The target is Mediator of RNA polymerase II transcription subunit 21, from Variovorax.

Target sequence: MAGQTSTPPRDKTSLDRTLQKSEEVAADVQRASDNLAVVSTVLEQELPDEIQVGEVAQAIEHTNQLEEKLAKSAEKLAEVNAALSEEIEKRLEATAERDASHALAEKLKAKIRTNDSD

Starting nanobody, numbered sequentially along the chain: EVQLVESGGGLVQAGGSLRLSCAASGFTGSVAIMDWYRQAPGKQRVVVARVISTGKTRFSNSVKGRFTISRDNAKNTVYLQMNSLKPEDTAVYYCAAIELPADFTFVAYWGQGTQVTVSS

Computed backbone of the complex, before any changes:
Amino acid sequence: MAGQTSTPPRDKTSLDRTLQKSEEVAADVQRASDNLAVVSTVLEQELPDEIQVGEVAQAIEHTNQLEEKLAKSAEKLAEVNAALSEEIEKRLEATAERDASHALAEKLKAKIRTNDSD
Amino acid sequence: EVQLVESGGGLVQAGGSLRLSCAASGFTGSVAIMDWYRQAPGKQRVVVARVISTGKTRFSNSVKGRFTISRDNAKNTVYLQMNSLKPEDTAVYYCAAIELPADFTFVAYWGQGTQVTVSS
């Protein structure tokens, strides 16, 4: 029953879950941009040139503009995600250094005990 | 069975160039979009270049002016010419493709990736 873990788990998994959700949103936005690119491609290829005028031409142009805007938004979100990932890596590195120092201290304490017993 | 096979990756010094290829097979319809994505260690996969079946191209801001993309529709092959490479371009590069006509769920097909490493 005596517990060896006196410290609650670190909150790095909350940051990892947040990053994962943000990456999923960036992927969804990129997929929406992909869908608009397919839609505009189909319209431009399948409609006669005579029909691609006036309000139809404007609608196609708006689709292309939305596609580009979504692509840029996905890129900006990917930049945010990279910064968050970098911060998570810094926290993991600091934790690993602390854990290694603690493990070394425990080994040294054990060695001192064996050296004191003749 | 749909297959995308990337090639041309490798190690190159900053300022150098590489040319990636992606050979696509097994599609029953026209391929509307062929993309290059990249994924740096610990980062999400992001699109860097796109070519549509009409020949229109798009590039992410990070690679504009340095990368070009071309497509050989007869061979279903896309090429990515990467010039003026920087260490920040180090990543696994993936080819992706979307068929025409696609339902609005738009399933993408992916290759296995090719490693590009740019040393400073």

All structures and binding effects described here are computed predictions, and none has been measured in an experiment.

What happens with I52W, which puts a tryptophan in the nanobody's CDR2?

Prediction: The variant comes out ahead and becomes the template, the design on which further swaps are made. Ile52 rests against the target's Thr41, whereas Trp52 lies against Ala37, a helical turn away. Alanine's small side chain may leave room for a broad ring to settle on the helix. The gain comes even though the binder's Ile33, Val47 and Arg50 lose their packing against the target's Val38, Gln30 and Asp34, respectively.

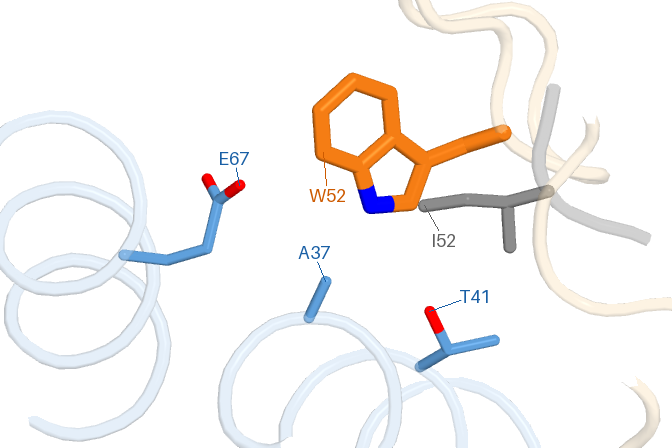
I52W, with the old side chain in gray, the new one in orange, and target residues Ala37, Thr41 and Glu67 in blue. Here and below, any dashes link polar atoms that lie close in one sampled model; a bond that most other predictions lack is treated as absent in the text.

How does L100V, a shortening of one CDR3 side chain, affect the design?

Prediction: This variant is predicted to bind more tightly, and Val100 joins the template. Leu100 only grazes the target's Val38, Thr41, Val42 and Gln45, while valine packs against Val42. A compact side chain that branches close to the backbone may fit this nonpolar spot more neatly.

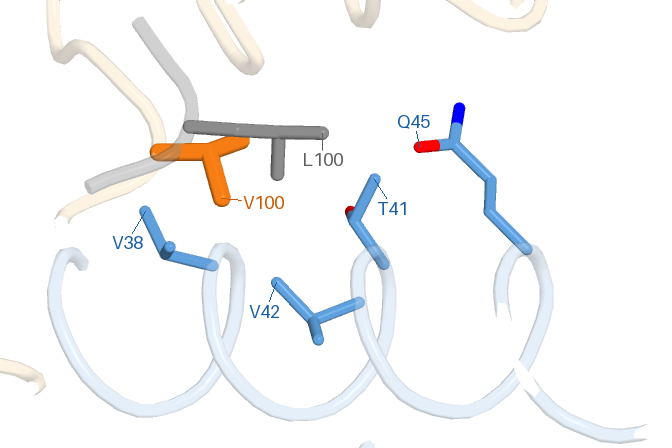
L100V beside target residues Val38, Thr41, Val42 and Gln45.

What does a negative charge in CDR1 do, by way of I33E?

Prediction: The swap falls far behind the template and is dropped. Ile33 sits against the target's Ala37, but with glutamate the nanobody cannot be placed on the target with confidence. There are no reliable new contacts to read, though burying a charge against a nonpolar surface is a likely cost.

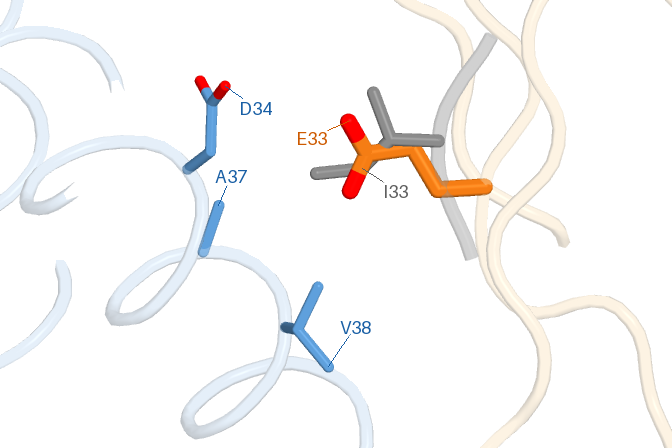
I33E with target residues Asp34, Ala37 and Val38.

What if F104M replaces a CDR3 ring with a flexible methionine?

Prediction: Expected binding is about the same, so Phe104 stays. Neither side chain keeps a consistent contact with the target, which may be why the exchange matters so little.

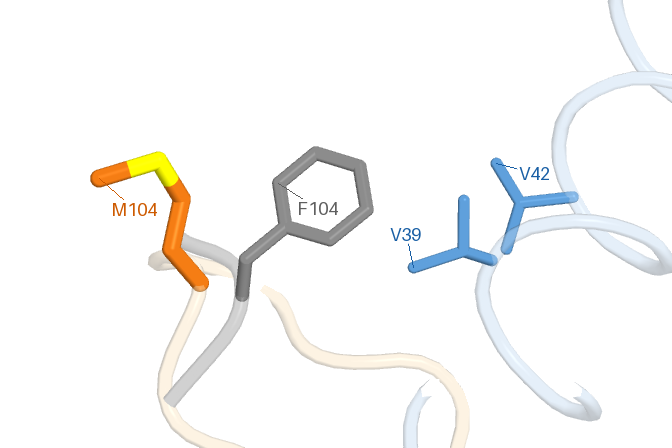
F104M, shown with the target's Val39 and Val42.

How does F106L, which trades another CDR3 ring for leucine, compare?

Prediction: It comes out level with the template, which keeps Phe106. The phenylalanine lies against the target's Asn35 and Val38. Leucine reaches both and adds Asp34, so an aliphatic side chain seems able to cover this patch as well as an aromatic one.

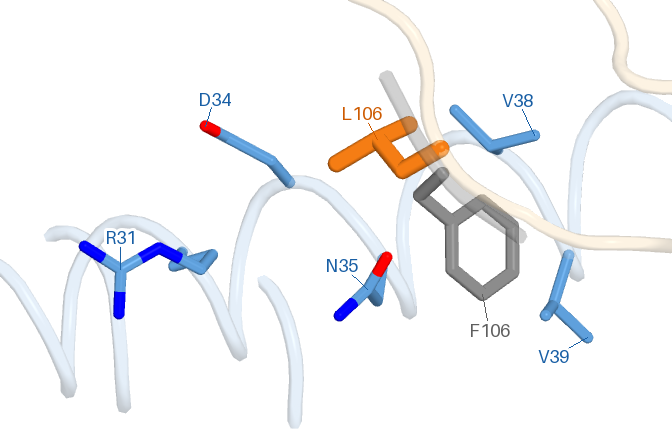
F106L among target residues Arg31, Asp34, Asn35, Val38 and Val39.

What follows when R50T puts a short, neutral threonine in CDR2?

Prediction: The variant is predicted to bind more weakly and is set aside. Arg50 forms salt bridges with the target's Asp34 and Glu67. With threonine, the nanobody adopts a different pose, in which Thr50 hydrogen-bonds to the backbone of the target's Gly54 and touches Ala57. The move suggests that the salt bridges help favor the original placement.

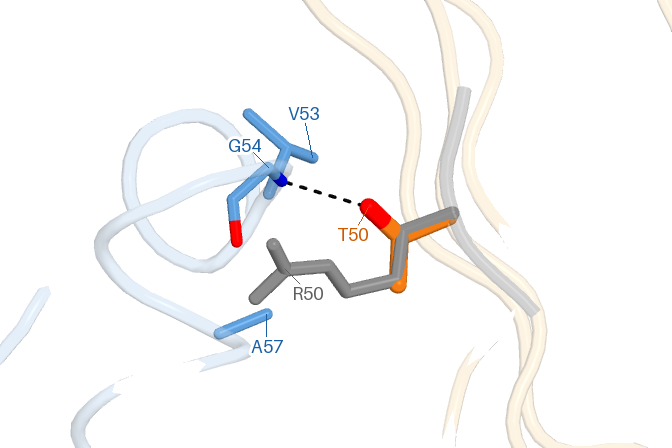
R50T near target residues Val53, Gly54 and Ala57, with the old binder overlaid on the new pose.

What is the effect of a small, branched residue in CDR3, as in F104V?

Prediction: There is little change in modelled binding, and the template stands. Valine, like the phenylalanine it replaces, has no lasting contact with the target. Together with the methionine result, this suggests that side-chain shape at position 104 matters little in this template.

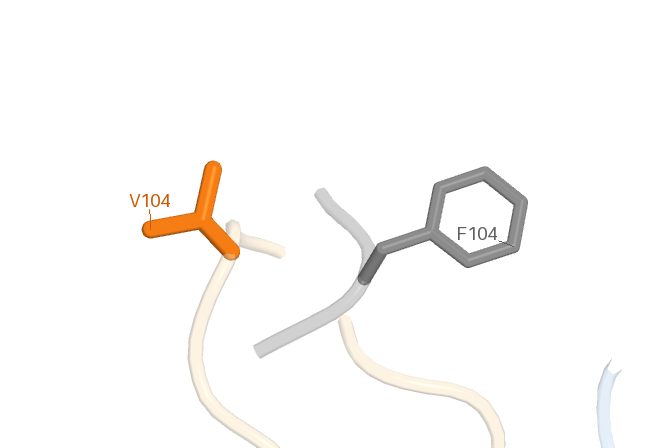
F104V, with the old binder overlaid on the new pose and no target residue near enough to draw.

What does one extra carbon do in CDR3, with V100I?

Prediction: The two designs finish about even, and Val100 remains. Both residues pack against the target's Val42, and the variant adds a contact between the binder's Ala32 and the target's Thr41. Isoleucine and valine both branch at the first side-chain carbon, while leucine branches farther out, so shape may count for more than size here.

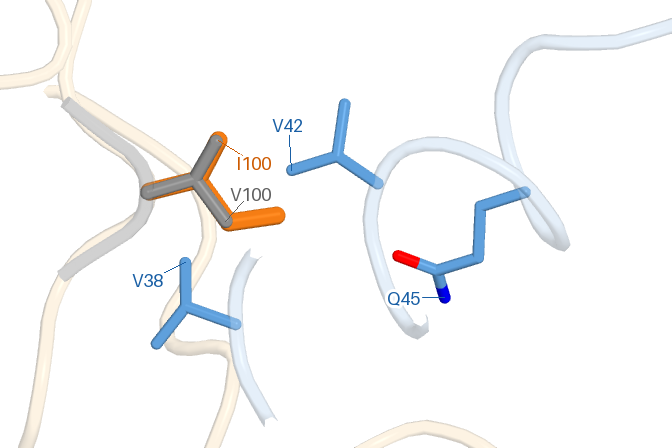
V100I alongside target residues Val38, Val42 and Gln45.

How does the design respond to F106S, which leaves a small polar group in place of a CDR3 ring?

Prediction: It is expected to bind about as well as before, and the swap is not adopted. Phe106 covers the target's Asn35 and Val38, whereas serine only brushes Asn35. The lost packing brings no clear penalty, a reminder that a visible contact need not contribute much.

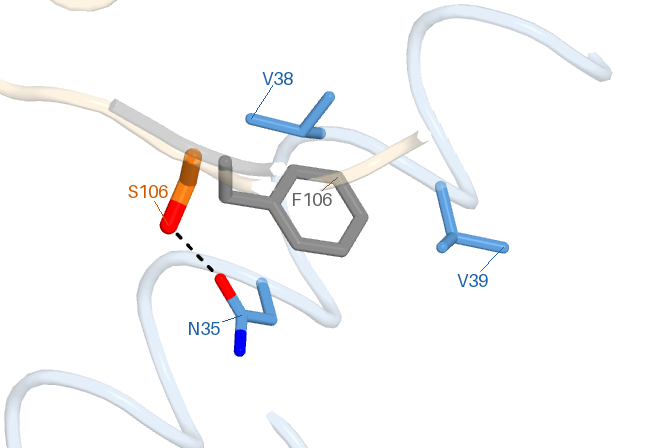
F106S with the target's Asn35, Val38 and Val39.

What happens when A32Y enlarges a CDR1 alanine to tyrosine?

Prediction: The variant comes out ahead and is the new template. Ala32 touches the target's Val38, while Tyr32 extends along the helix to lie on Thr41 and Val42 and hydrogen-bond with Glu46. A ring tipped with a hydroxyl seems well suited to a nonpolar patch bordered by an acid. Other new contacts may help too: the binder's Lys43 forms a salt bridge with the target's Glu86, and its Trp52 and Thr54 meet the target's Thr41 and Gln45, respectively.

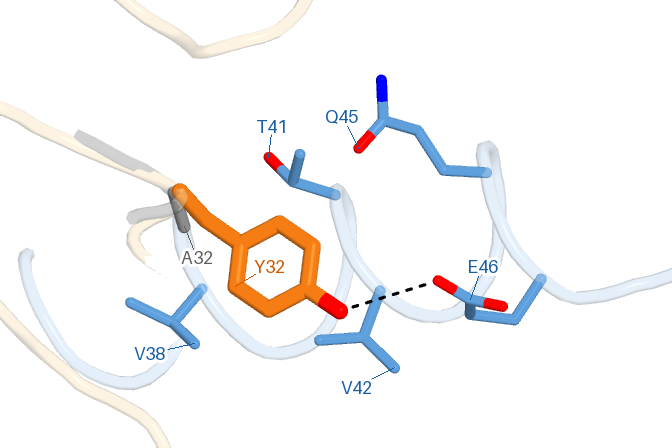
A32Y beside target residues Val38, Thr41, Val42, Gln45 and Glu46.

How does I33E fare with tyrosine now next to it in CDR1?

Prediction: Binding is predicted to be far weaker, so Ile33 is retained. In this template the isoleucine touches both Ala37 and Val38 of the target, and glutamate again leaves no dependable pose. The neighboring tyrosine apparently cannot offset a charge facing these nonpolar residues.

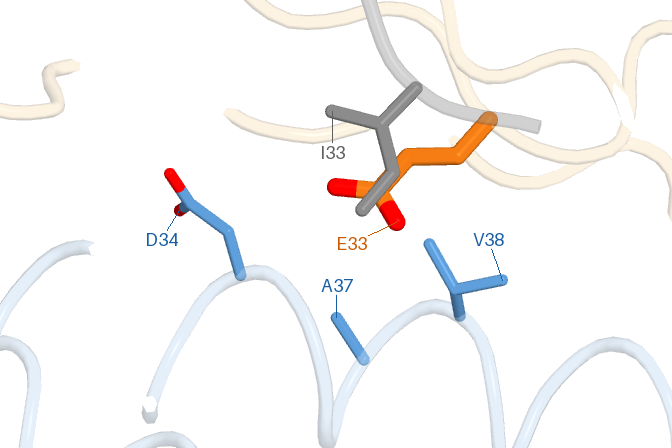
I33E in the Tyr32 template, with target residues Asp34, Ala37 and Val38.

What does R50N, an exchange of charge for a neutral amide in CDR2, bring?

Prediction: This variant comes out behind and is not kept. The salt bridges to the target's Asp34 and Glu67 disappear, and Asn50 finds no stable partner, probably because it lacks arginine's reach and charge. In the binder's framework, Tyr37 and Val47 gain contact with the target's Gln30, while Lys43 loses its hold on the target's Ala82 and Glu86.

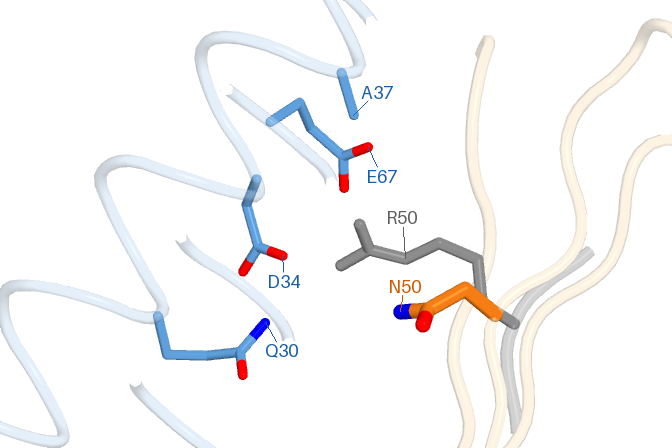
R50N among target residues Gln30, Asp34, Ala37 and Glu67.

And what about a nonpolar residue at the same CDR2 position, R50I?

Prediction: Weaker binding is predicted, and Arg50 stays. Isoleucine only skims the target's Gln30 and Asp34 and cannot replace the salt bridges. The binder's Tyr32, Ile33 and Tyr37 pick up packing against the target's Val38, Asp34 and Gln30, but its Lys43 parts from the target's Ala82 and Glu86, and its Gln44 from Ala78. With polar and nonpolar replacements both trailing, arginine's long, positively charged side chain looks like the important feature.

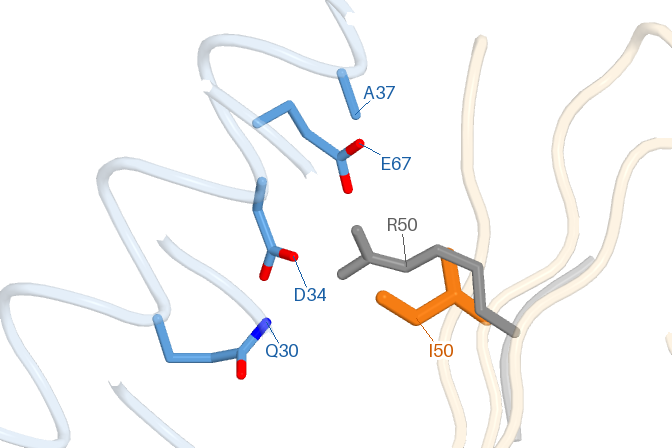
R50I with the target's Gln30, Asp34, Ala37 and Glu67.

What comes of trimming a carbon from CDR3 with I98V?

Prediction: The result is roughly a tie, leaving Ile98 in place. Isoleucine contacts the target's Asp34 and Val38, and valine keeps only Val38. New packing elsewhere may make up the difference, as the binder's Ile33 meets the target's Asp34, and its Tyr37 and Val47 meet the target's Gln30.

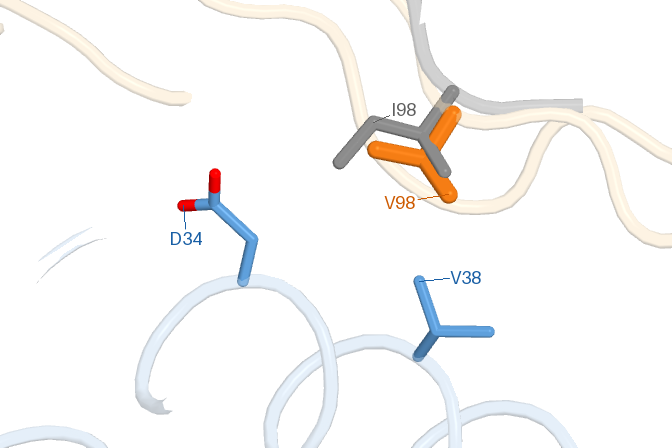
I98V next to target residues Asp34 and Val38.

How does a positive charge in CDR1 behave, with I33K?

Prediction: The variant lands far behind and is discarded. Where isoleucine nestles against the target's Ala37 and Val38, lysine yields no trustworthy model of the complex. Since both signs of charge fare so poorly, the likely problem is placing any charged group on this nonpolar patch.

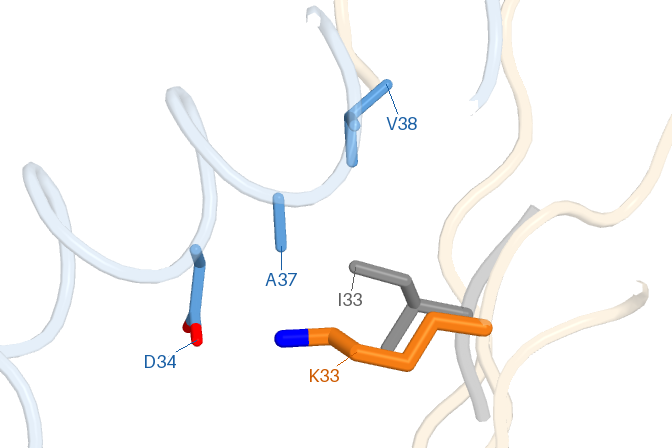
I33K, shown with target residues Asp34, Ala37 and Val38.

What if Y32Q exchanges the CDR1 tyrosine for a flexible, polar glutamine?

Prediction: It is predicted to bind more weakly, so the template keeps Tyr32. Glutamine still touches the target's Val42 but gives up the packing on Thr41 and the hydrogen bond to Glu46. Although an amide can donate hydrogen bonds, it may take tyrosine's longer, stiffer frame to span all three residues.

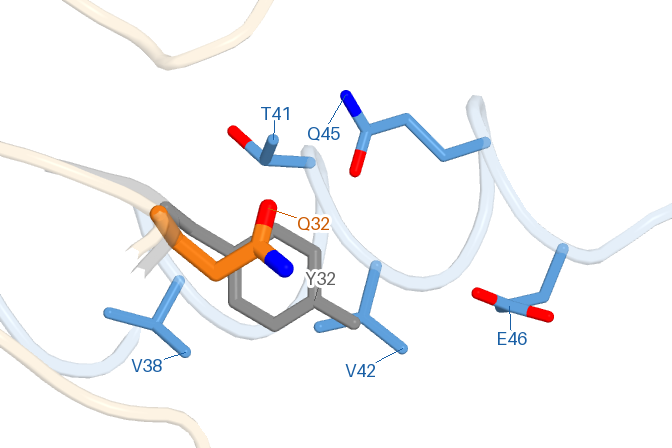
Y32Q alongside target residues Val38, Thr41, Val42, Gln45 and Glu46.

How does the CDR3 swap F106S play out in the template that carries Tyr32?

Prediction: Computed binding is again about unchanged, and Phe106 remains. The ring now lies across the target's Asn35, Val38 and Val39, while serine makes a hydrogen bond to Asn35. The backbone of the binder's Gly42 also gains a hydrogen bond to the target's Ser85. These bonds may compensate, but the earlier swaps suggest that position 106 is simply tolerant.

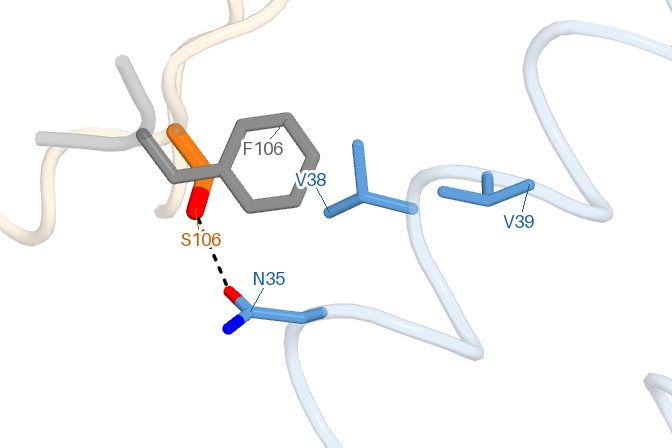
F106S in the Tyr32 template, with target residues Asn35, Val38 and Val39.

What does an aromatic ring do in CDR1, with I33F?

Prediction: This variant is predicted to bind more tightly and takes over as the template. Phe33 contacts the same target residues as isoleucine, Ala37 and Val38, so its partners alone do not explain the gain. The larger ring may cover the patch more fully while keeping it nonpolar. Elsewhere, the binder's Tyr37 and Val47 settle against the target's Gln30, and its Thr54 loses contact with the target's Gln45.

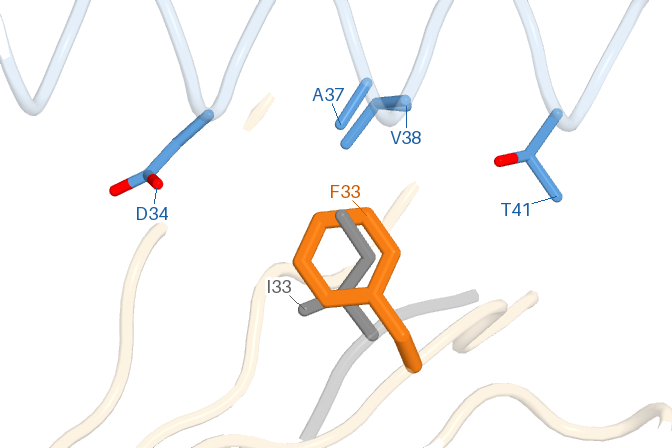
I33F beside target residues Asp34, Ala37, Val38 and Thr41.

What happens when Y32L puts a purely nonpolar leucine next door in CDR1?

Prediction: The swap comes out behind and is not carried forward. Tyr32 lies along the target's Thr41, Val42 and Gln45 and hydrogen-bonds to Glu46, while leucine reaches only Val38 and Thr41. The binder's Tyr37 and Val47 also let go of the target's Gln30, and Tyr37 loses a hydrogen bond to the target's Asp34. As with glutamine, the result suggests that tyrosine's combination of reach, ring and hydroxyl is what suits this site.

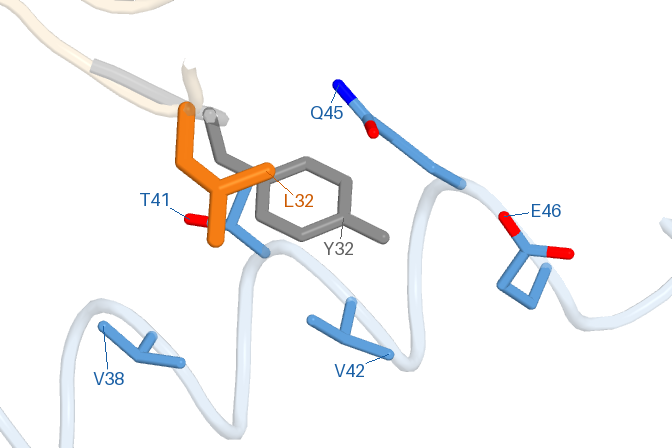
Y32L with the target's Val38, Thr41, Val42, Gln45 and Glu46.

The best design of the series combines A32Y, I33F, I52W and L100V. It comes out far ahead of the starting nanobody in the prediction, and its interface is modelled with confidence.

Final sequence: EVQLVESGGGLVQAGGSLRLSCAASGFTGSVYFMDWYRQAPGKQRVVVARVWSTGKTRFSNSVKGRFTISRDNAKNTVYLQMNSLKPEDTAVYYCAAIEVPADFTFVAYWGQGTQVTVSS

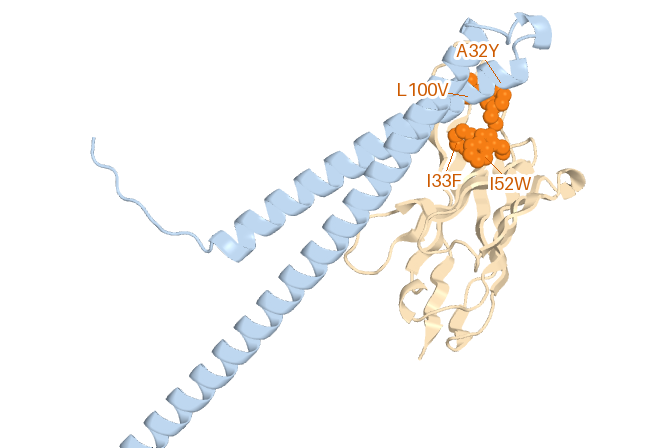
The whole final complex, with the target in pale blue, the binder in pale orange, and side chains that differ from the start as orange spheres.

Against this target, the predictions favor a binder that lays aromatic side chains along the helix running from Ala37 to Glu46. The binder's Phe33 covers the target's Ala37 and Val38, its Trp52 packs against and hydrogen-bonds to Thr41, and its Tyr32 stretches over Thr41, Val42 and Gln45 to reach Glu46. They also favor arginine at binder position 50, paired with the target's Asp34 and Glu67, and valine or isoleucine at position 100, although Val100 is not among the final model's main contacts.

Binder positions 98, 104 and 106 accept the swaps tried, though Phe104 touches the target's Val42 in the final design and is varied only in a template where it has no steady contact. Other modelled contacts, including salt bridges from the binder's Lys43 and Arg58 to the target's Glu86 and Glu67, are not tested directly. The predictions argue against shorter side chains in place of Tyr32, against short neutral replacements for Arg50 and, most strongly, against a charge of either sign at binder position 33.